Scientist: How does a small helical binder grip a surface where greasy side chains lie among charges and backbone groups that water already satisfies? Our target is a thioredoxin family protein from the Acinetobacter calcoaceticus/baumannii complex.

The target sequence is: MGLYISEPAQTKRTLTLYSSTVCSPCKTIKPILEKQMLGRVTEYHVLTIDPNNIEPEIKKQFEEAGVTQVPTLICKEDGKEVGRLSGYSGVRPLLDVLKAWEVI

The 77-residue starting binder is: QQQQQQKKLKKKLKKLLKKLKKLFEEFIEAAKSGKGGGAAIANAFFRFILAYWDVQEVLKELEQQNGKQKKKKKKKQ

Predicted structure:
């Protein structure tokens, strides 16, 4: 029998939330994203800047991504950015973007 | 050379200080106007803080340059 179950090359999709400890909308969006991303194949990462103790590596990642406001969500597919959402305008627009990116 | 590095850092510092002043003014304007609400104020502050740390990093590099260790304790800013 020559039939094999091949393992398809899976697209690696990541969703990164850029956040700050002094960001009220970030506190609202975080639990929504945690719930939505639970159990999904898309990797979910959170990068948080604390203005009272800025870690250089985190700040470098904000600069490399060009993030100048929080919250900002960036979706990448195989390392390439496919979209971003800056700010928070409510649950519905957030969920619509997540569905459009096929992370949910 | 060391002189070349110091000139480069001082030029970078001058640009960063201009940016810091502009971001502080934008933060104050956002806080005074209230336009865009709390999110606009928070993000203006966020940008200002990041520029502040950029300035501090350059100041640290200038201080480390060639070990001119002016051991002046500046408890006050």
């Amino acid at each position: 029998m020559g039939l094999y179950i091949s393992e398809p090359a899976q697209t690696k999709r990541t969703l990164t939330l850029y956040s700050s400890t002094v960001c009220s909308p970030c506190k609202t969006i975080k639990p929504i994203l945690e719930k939505q991303m639970l159990g999904r194949v898309t990797e979910y990462h959170v990068l948080t800047i604390d203005p009272n103790n800025i870690e250089p590596e985190i700040k470098k990642q904000f600069e490399e991504a060009g993030v100048t406001q929080v919250p900002t969500l960036i979706c990448k597919e195989d390392g390439k950015e496919v979209g971003r959402l800056s700010g928070y305008s409510g649950v519905r627009p957030l969920l619509d973007v997540l569905k459009a990116w096929e992370v949910i | 050379q060391q002189q070349q590095q110091q000139k480069k850092l001082k030029k970078k510092l001058k640009k960063l200080l201009k940016k810091l002043k502009k971001l502080f003014e934008e933060f104050i304007e956002a806080a005074k106007s209230g336009k865009g609400g709390g999110a606009a104020i928070a993000n203006a502050f966020f940008r200002f803080i990041l520029a502040y740390w950029d300035v501090q990093e350059v100041l640290k590099e200038l201080e480390q340059q060639n070990g001119k260790q002016k051991k002046k304790k500046k408890k006050k800013q």

Colleague: Every structure and outcome here is a computer prediction, not a measurement. The starting binder has no reliable placement on the target.

Scientist: The first mutant carries N43D, F46L and R47E in the binder's second helix, where no contacts can yet be assigned. Where does it land relative to the start?

Colleague: Below it, as predicted. Its placement is also uncertain, so contacts cannot explain why. We keep the start as the working design.

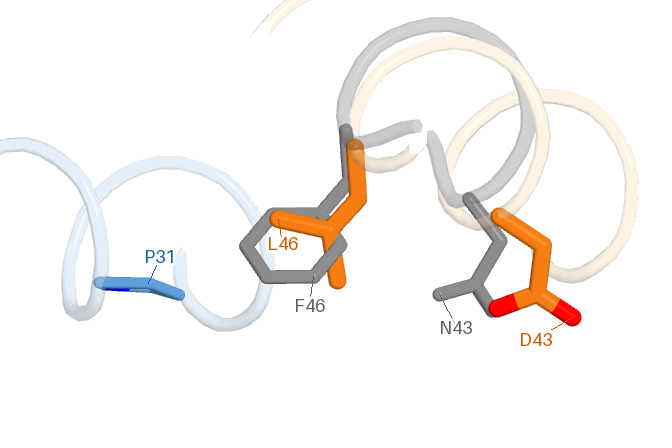
F46L and N43D near target P31, with the old binder laid onto the new pose, old side chains gray, new ones orange and target residues blue. Only one of the repeated predictions is pictured each time, with dashes for its possible hydrogen bonds; some don't hold up in repeat predictions, and the text doesn't count them.

Scientist: Would F45N with K76Q, also at positions without known contacts, compromise the hold?

Colleague: Unlikely; the predicted hold tightens, and this becomes the working design. The second helix now has a defined place on the target, though neither new residue makes steady contact. Removing an exposed phenylalanine might discourage competing orientations, but either substitution could be responsible.

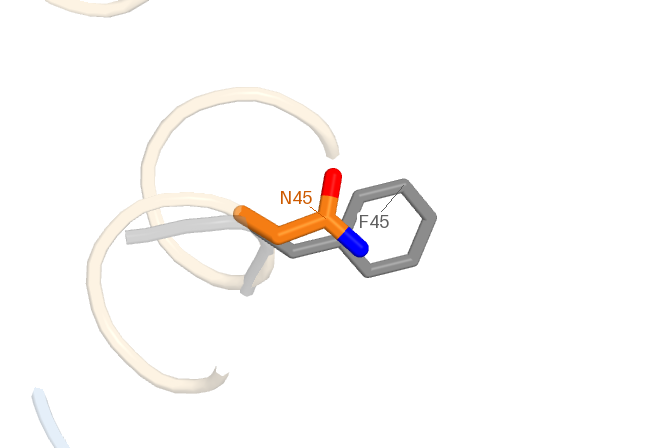
F45N, with no target residue close enough to draw.

Scientist: Next come F46L, I49K and D54R. Binder F46 rests against target S20, I49, F62, T68 and V70, and binder I49 against target P51. D54 forms a salt bridge with target K59, near the like-charged E63. Stronger or weaker?

Colleague: Weaker in the prediction, with no dependable pose. Arginine may repel K59, though the other substitutions could contribute.

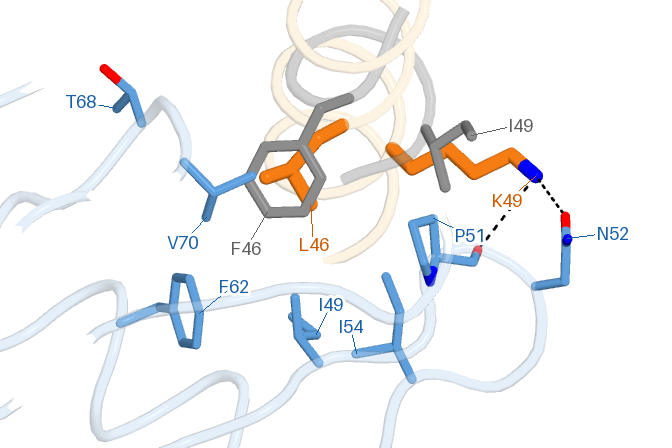
F46L and I49K with target I49, P51, F62, T68 and V70.

Scientist: Binder R47 lies against target T68 and hydrogen-bonds to its backbone, while D54 pairs with K59. Is binding gained or reduced with R47K and D54Y?

Colleague: Predicted binding is greatly reduced, and the placement becomes uncertain. Tyrosine cannot form the salt bridge, and lysine may replace arginine's hydrogen bonding poorly.

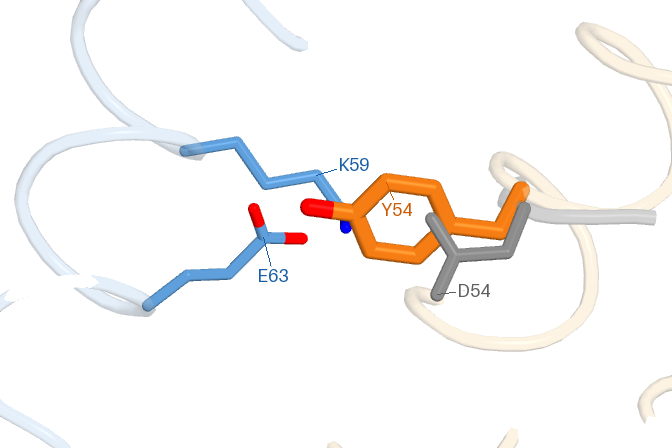
D54Y laid onto the earlier pose, beside target K59 and E63.

Scientist: Binder A39 has no steady partner, and binder I49 touches target P51. Is A39Q with I49S better, worse or a tie?

Colleague: Better by prediction, so both carry forward. Q39 hydrogen-bonds to the backbone of target V70 and Y88 and rests on G87, while S49 still touches P51. Binder A42 gains contact with target C23 and P25, though R47 loses its packing on T68. Glutamine probably reaches backbone groups that alanine cannot, but serine may help too.

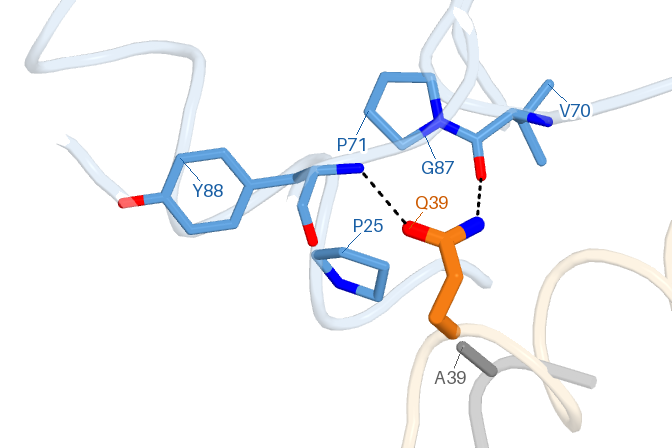
A39Q with target P25, V70, P71, G87 and Y88.

Scientist: F46 now contacts target I49, F62, T68 and V70, and R47 bonds to T68's backbone. Do F46L and R47K leave the target bound more firmly?

Colleague: No, less firmly in the model. L46 trades V70 for Q69, and K47 touches T68 without the hydrogen bond. Binder W53 gains a bond to target P51's backbone, but Q39 loses G87 and Y88, and A42 loses P25. The helix may shift without arginine's bond, although leucine's part is unresolved.

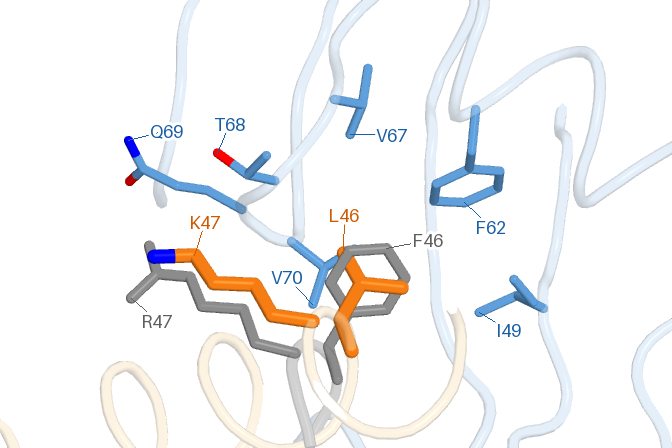
F46L and R47K with target I49, F62, T68, Q69 and V70.

Scientist: R47M and D54T replace the partners of target T68 and K59. Where does that mutant land?

Colleague: Far below the working design, the prediction says, with no settled pose. Methionine's side chain cannot donate a hydrogen bond and threonine has no charge, so two polar links probably go together.

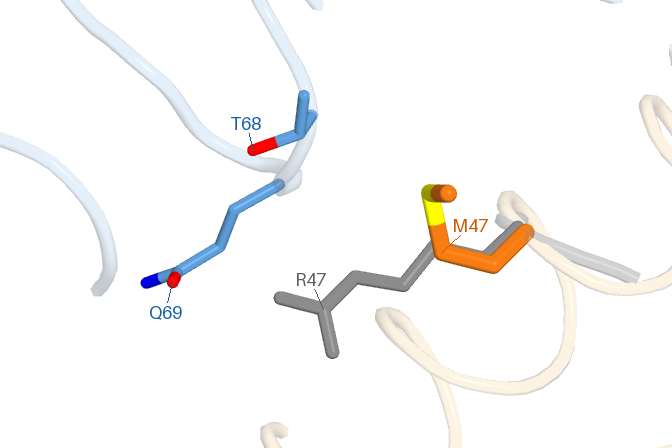
R47M beside target T68 and Q69.

Scientist: Binder N43 lies against target Q69, hydrogen-bonding to it and to V70's backbone. Would changing it and the K59 partner, through N43R and D54G, compromise the hold?

Colleague: Yes, the predicted hold suffers badly, leaving no reliable pose. Arginine may be too long for that space, while glycine removes the charge and tends to destabilize helices.

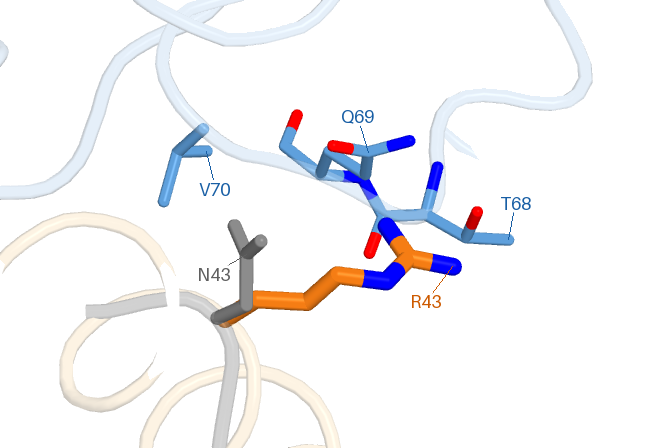
N43R laid onto the earlier pose, with target T68, Q69 and V70.

Scientist: Q39 bonds to the backbone of target V70 and Y88, A42 touches C23 and P25, and S49 touches P51. Stronger or weaker with Q39H, A42Y and S49F?

Colleague: Much weaker, as computed, and the orientation is unresolved. Three rings may crowd a close-fitting face, though none can be singled out.

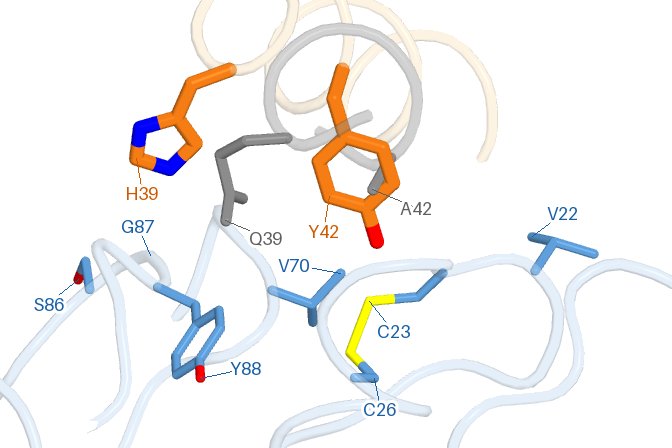
A42Y and Q39H with target V22, C23, V70, G87 and Y88.

Scientist: Binder G36 sits in a loop without steady contacts, Q39 has its backbone bonds, and W53 covers target I54, P56 and K59. Is binding gained or reduced with G36P, Q39S and W53H?

Colleague: Sharply reduced in the prediction. P36 finds no steady partner, and S39 only grazes target P25 and Y88. H53 keeps I54 and hydrogen-bonds to K59 but misses P56, and N43 loses its bond to Q69. The smaller side chains probably give up reach and buried surface, and proline may constrain the loop.

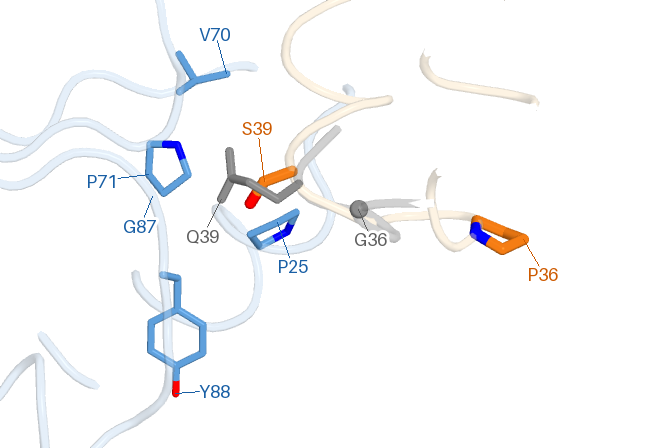
Q39S and G36P with target P25, V70, G87 and Y88.

Scientist: Binder L50 nestles against target I49 and K59, the lysine that D54 pairs with. Better, worse or a tie for L50E with D54K?

Colleague: Far worse by prediction, with no trustworthy placement. Glutamate might seem to suit K59, but it would bring charge against the greasy I49, while K54 would face a like charge.

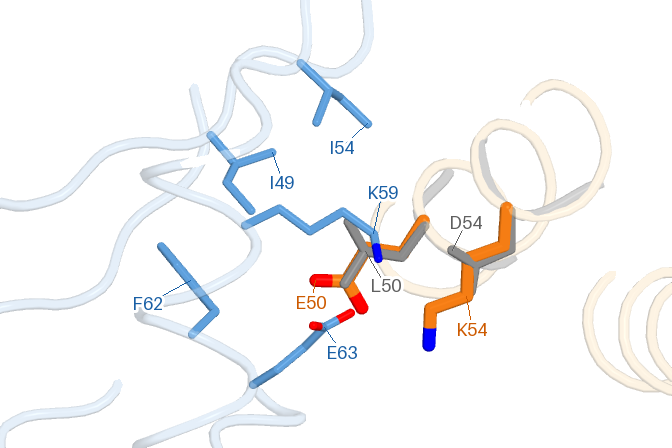
L50E and D54K laid onto the earlier pose, with target I49, K59, F62 and E63.

Scientist: I'm curious about N43Q with L50F. N43 bonds to target Q69 and V70, and L50 touches I49 and K59. Is the target held more firmly?

Colleague: No, far less firmly in the model, which cannot settle on a pose. Both substitutions keep the general chemistry but add size, suggesting that at least one position has little spare room.

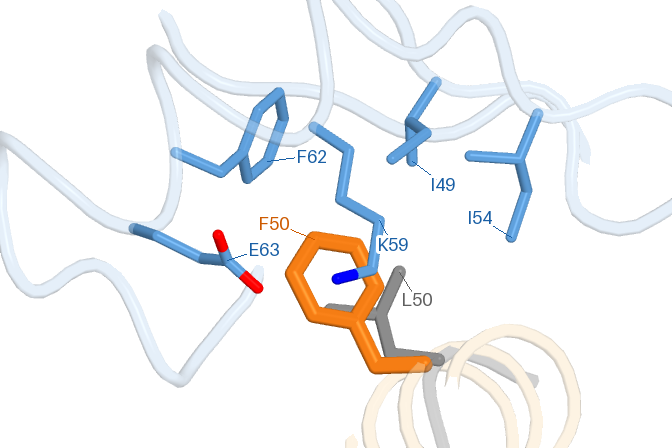
L50F with target I49, I54, K59, F62 and E63.

Scientist: N43R and R47Y change the two residues bonded to the target's stretch from T68 to V70. Where does this one land?

Colleague: Far below the working design, with the predicted placement in doubt. Bonds to backbone need precise geometry, which these differently shaped side chains probably cannot supply.

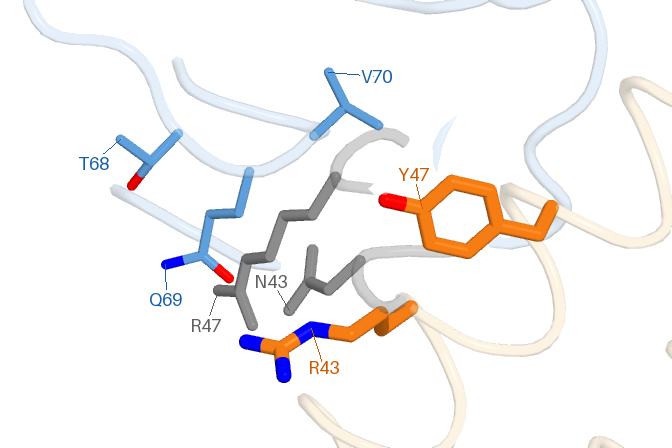
N43R and R47Y with target T68, Q69 and V70.

Scientist: N45 brushes target V22, F46 sits on the patch around F62, and S49 touches P51. Would N45Y, F46N and S49A compromise the hold?

Colleague: Yes, severely, the prediction says, and no clear pose remains. Polar asparagine is probably a poor match for that hydrophobic patch, though it is only one of three changes.

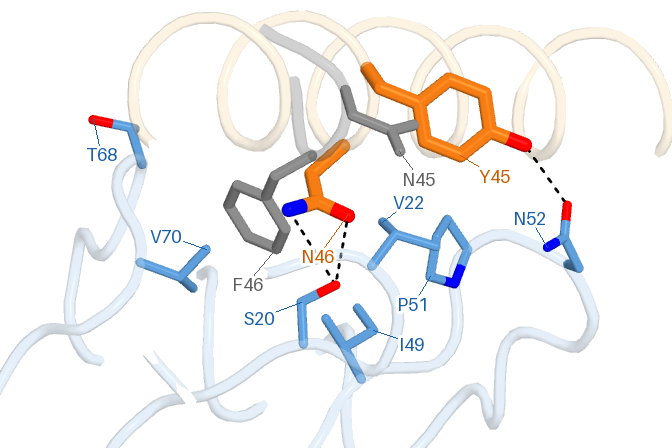
F46N and N45Y with target V22, I49, P51, T68 and V70.

Scientist: What about S49A with D54V, at the contacts to target P51 and K59? Stronger or weaker?

Colleague: Predicted to be much weaker, without a defined pose. Alanine is a modest change, so I suspect the lost salt bridge, or valine's poorer fit in a helix.

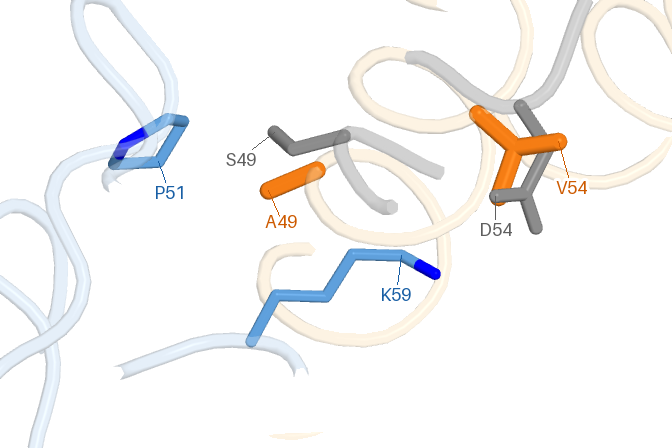
D54V and S49A with target P51 and K59.

Scientist: A42 lies against target C23 and P25, and L50 against I49 and K59. Is binding gained or reduced with A42K and L50V?

Colleague: Predicted binding falls steeply, and the placement is unreliable. Lysine may not fit where a methyl group sits, and valine may fall short of leucine's partners.

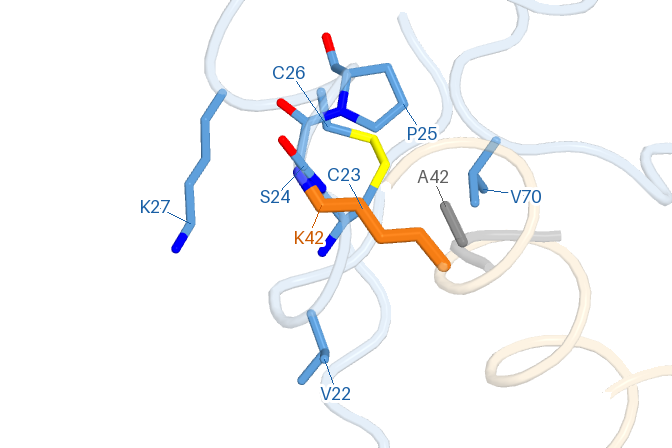
A42K laid onto the earlier pose, with target V22, C23, P25 and C26.

Scientist: N43H and L50D alter the residue bonded to target Q69 and V70 and the one resting on I49 and K59. Better, worse or a tie?

Colleague: Far worse as modelled, with no convincing pose. Histidine may crowd the backbone, and aspartate would be costly to bury beside isoleucine.

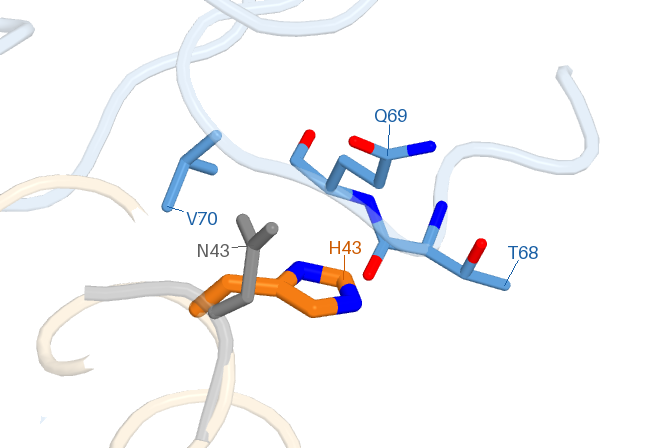
N43H laid onto the earlier pose, with target T68, Q69 and V70.

Scientist: N43 bonds to target Q69 and V70, F46 contacts I49, F62, T68 and V70, and binder E57 has no steady partner. Do N43S, F46L and E57Q leave the target bound more firmly?

Colleague: Yes, much more firmly by prediction, making this the working design. S43 keeps the V70 backbone bond and touches Q69 without bonding to it. L46 keeps I49, F62 and T68, and Q57 has no steady contact. N45 now rests on target P51 and R47 on T68, while Q39 loses its V70 bond and A42 loses P25. Smaller side chains may seat the helix better, and E57Q may ease distant repulsion from target E63. F46L also appears in losing mutants, so the credit belongs to the combination.

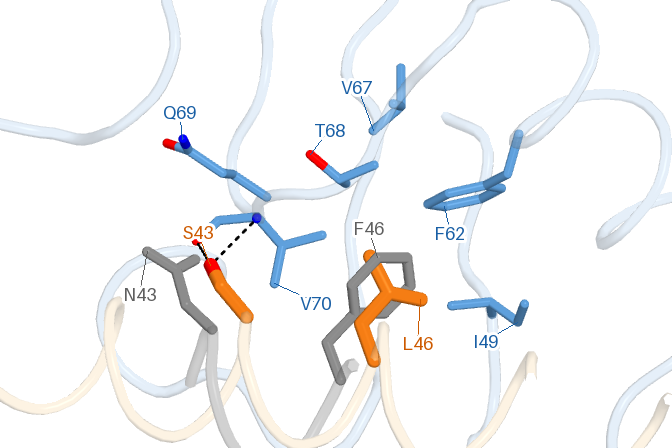
F46L and N43S with target I49, F62, T68, Q69 and V70.

Scientist: Which design comes out best overall?

Colleague: That one, predicted to bind far better than the start, with a confidently modelled interface. It carries A39Q, N43S, F45N, F46L, I49S, E57Q and K76Q.

Its sequence is: QQQQQQKKLKKKLKKLLKKLKKLFEEFIEAAKSGKGGGQAIASANLRFSLAYWDVQQVLKELEQQNGKQKKKKKKQQ

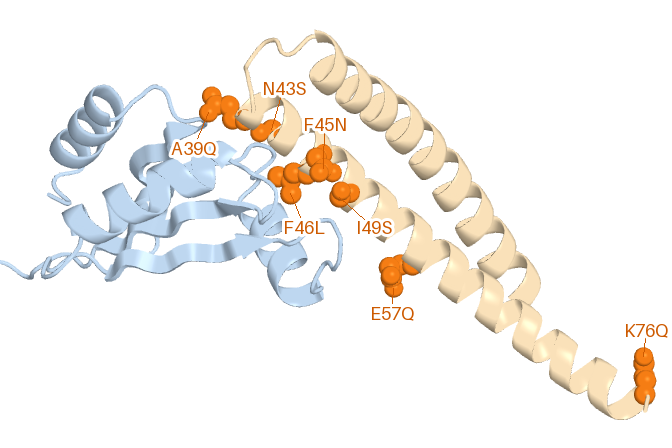
The final complex, with the target pale blue, the binder pale orange and side chains that differ from the start as orange spheres.

Scientist: So what does this target want from a binder?

Colleague: The predictions favor one helical face that combines backbone hydrogen bonds with well-sized hydrophobic groups. Binder Q39 reaches the backbone of target Y88, a small polar S43 that of V70, and R47 that of T68. Leucine or phenylalanine at 46 covers target I49 and F62, while L50 and W53 rest on K59, whose charge D54 complements. A42 stays small against target C23, and N45 and S49 lie against P51.

The predictions disfavor bulk at 42 or 43, polar residues at 46, acids at 50, shrinking 39 or 53, and replacing R47 or D54. Since every mutant combines substitutions, each of these preferences remains an inference.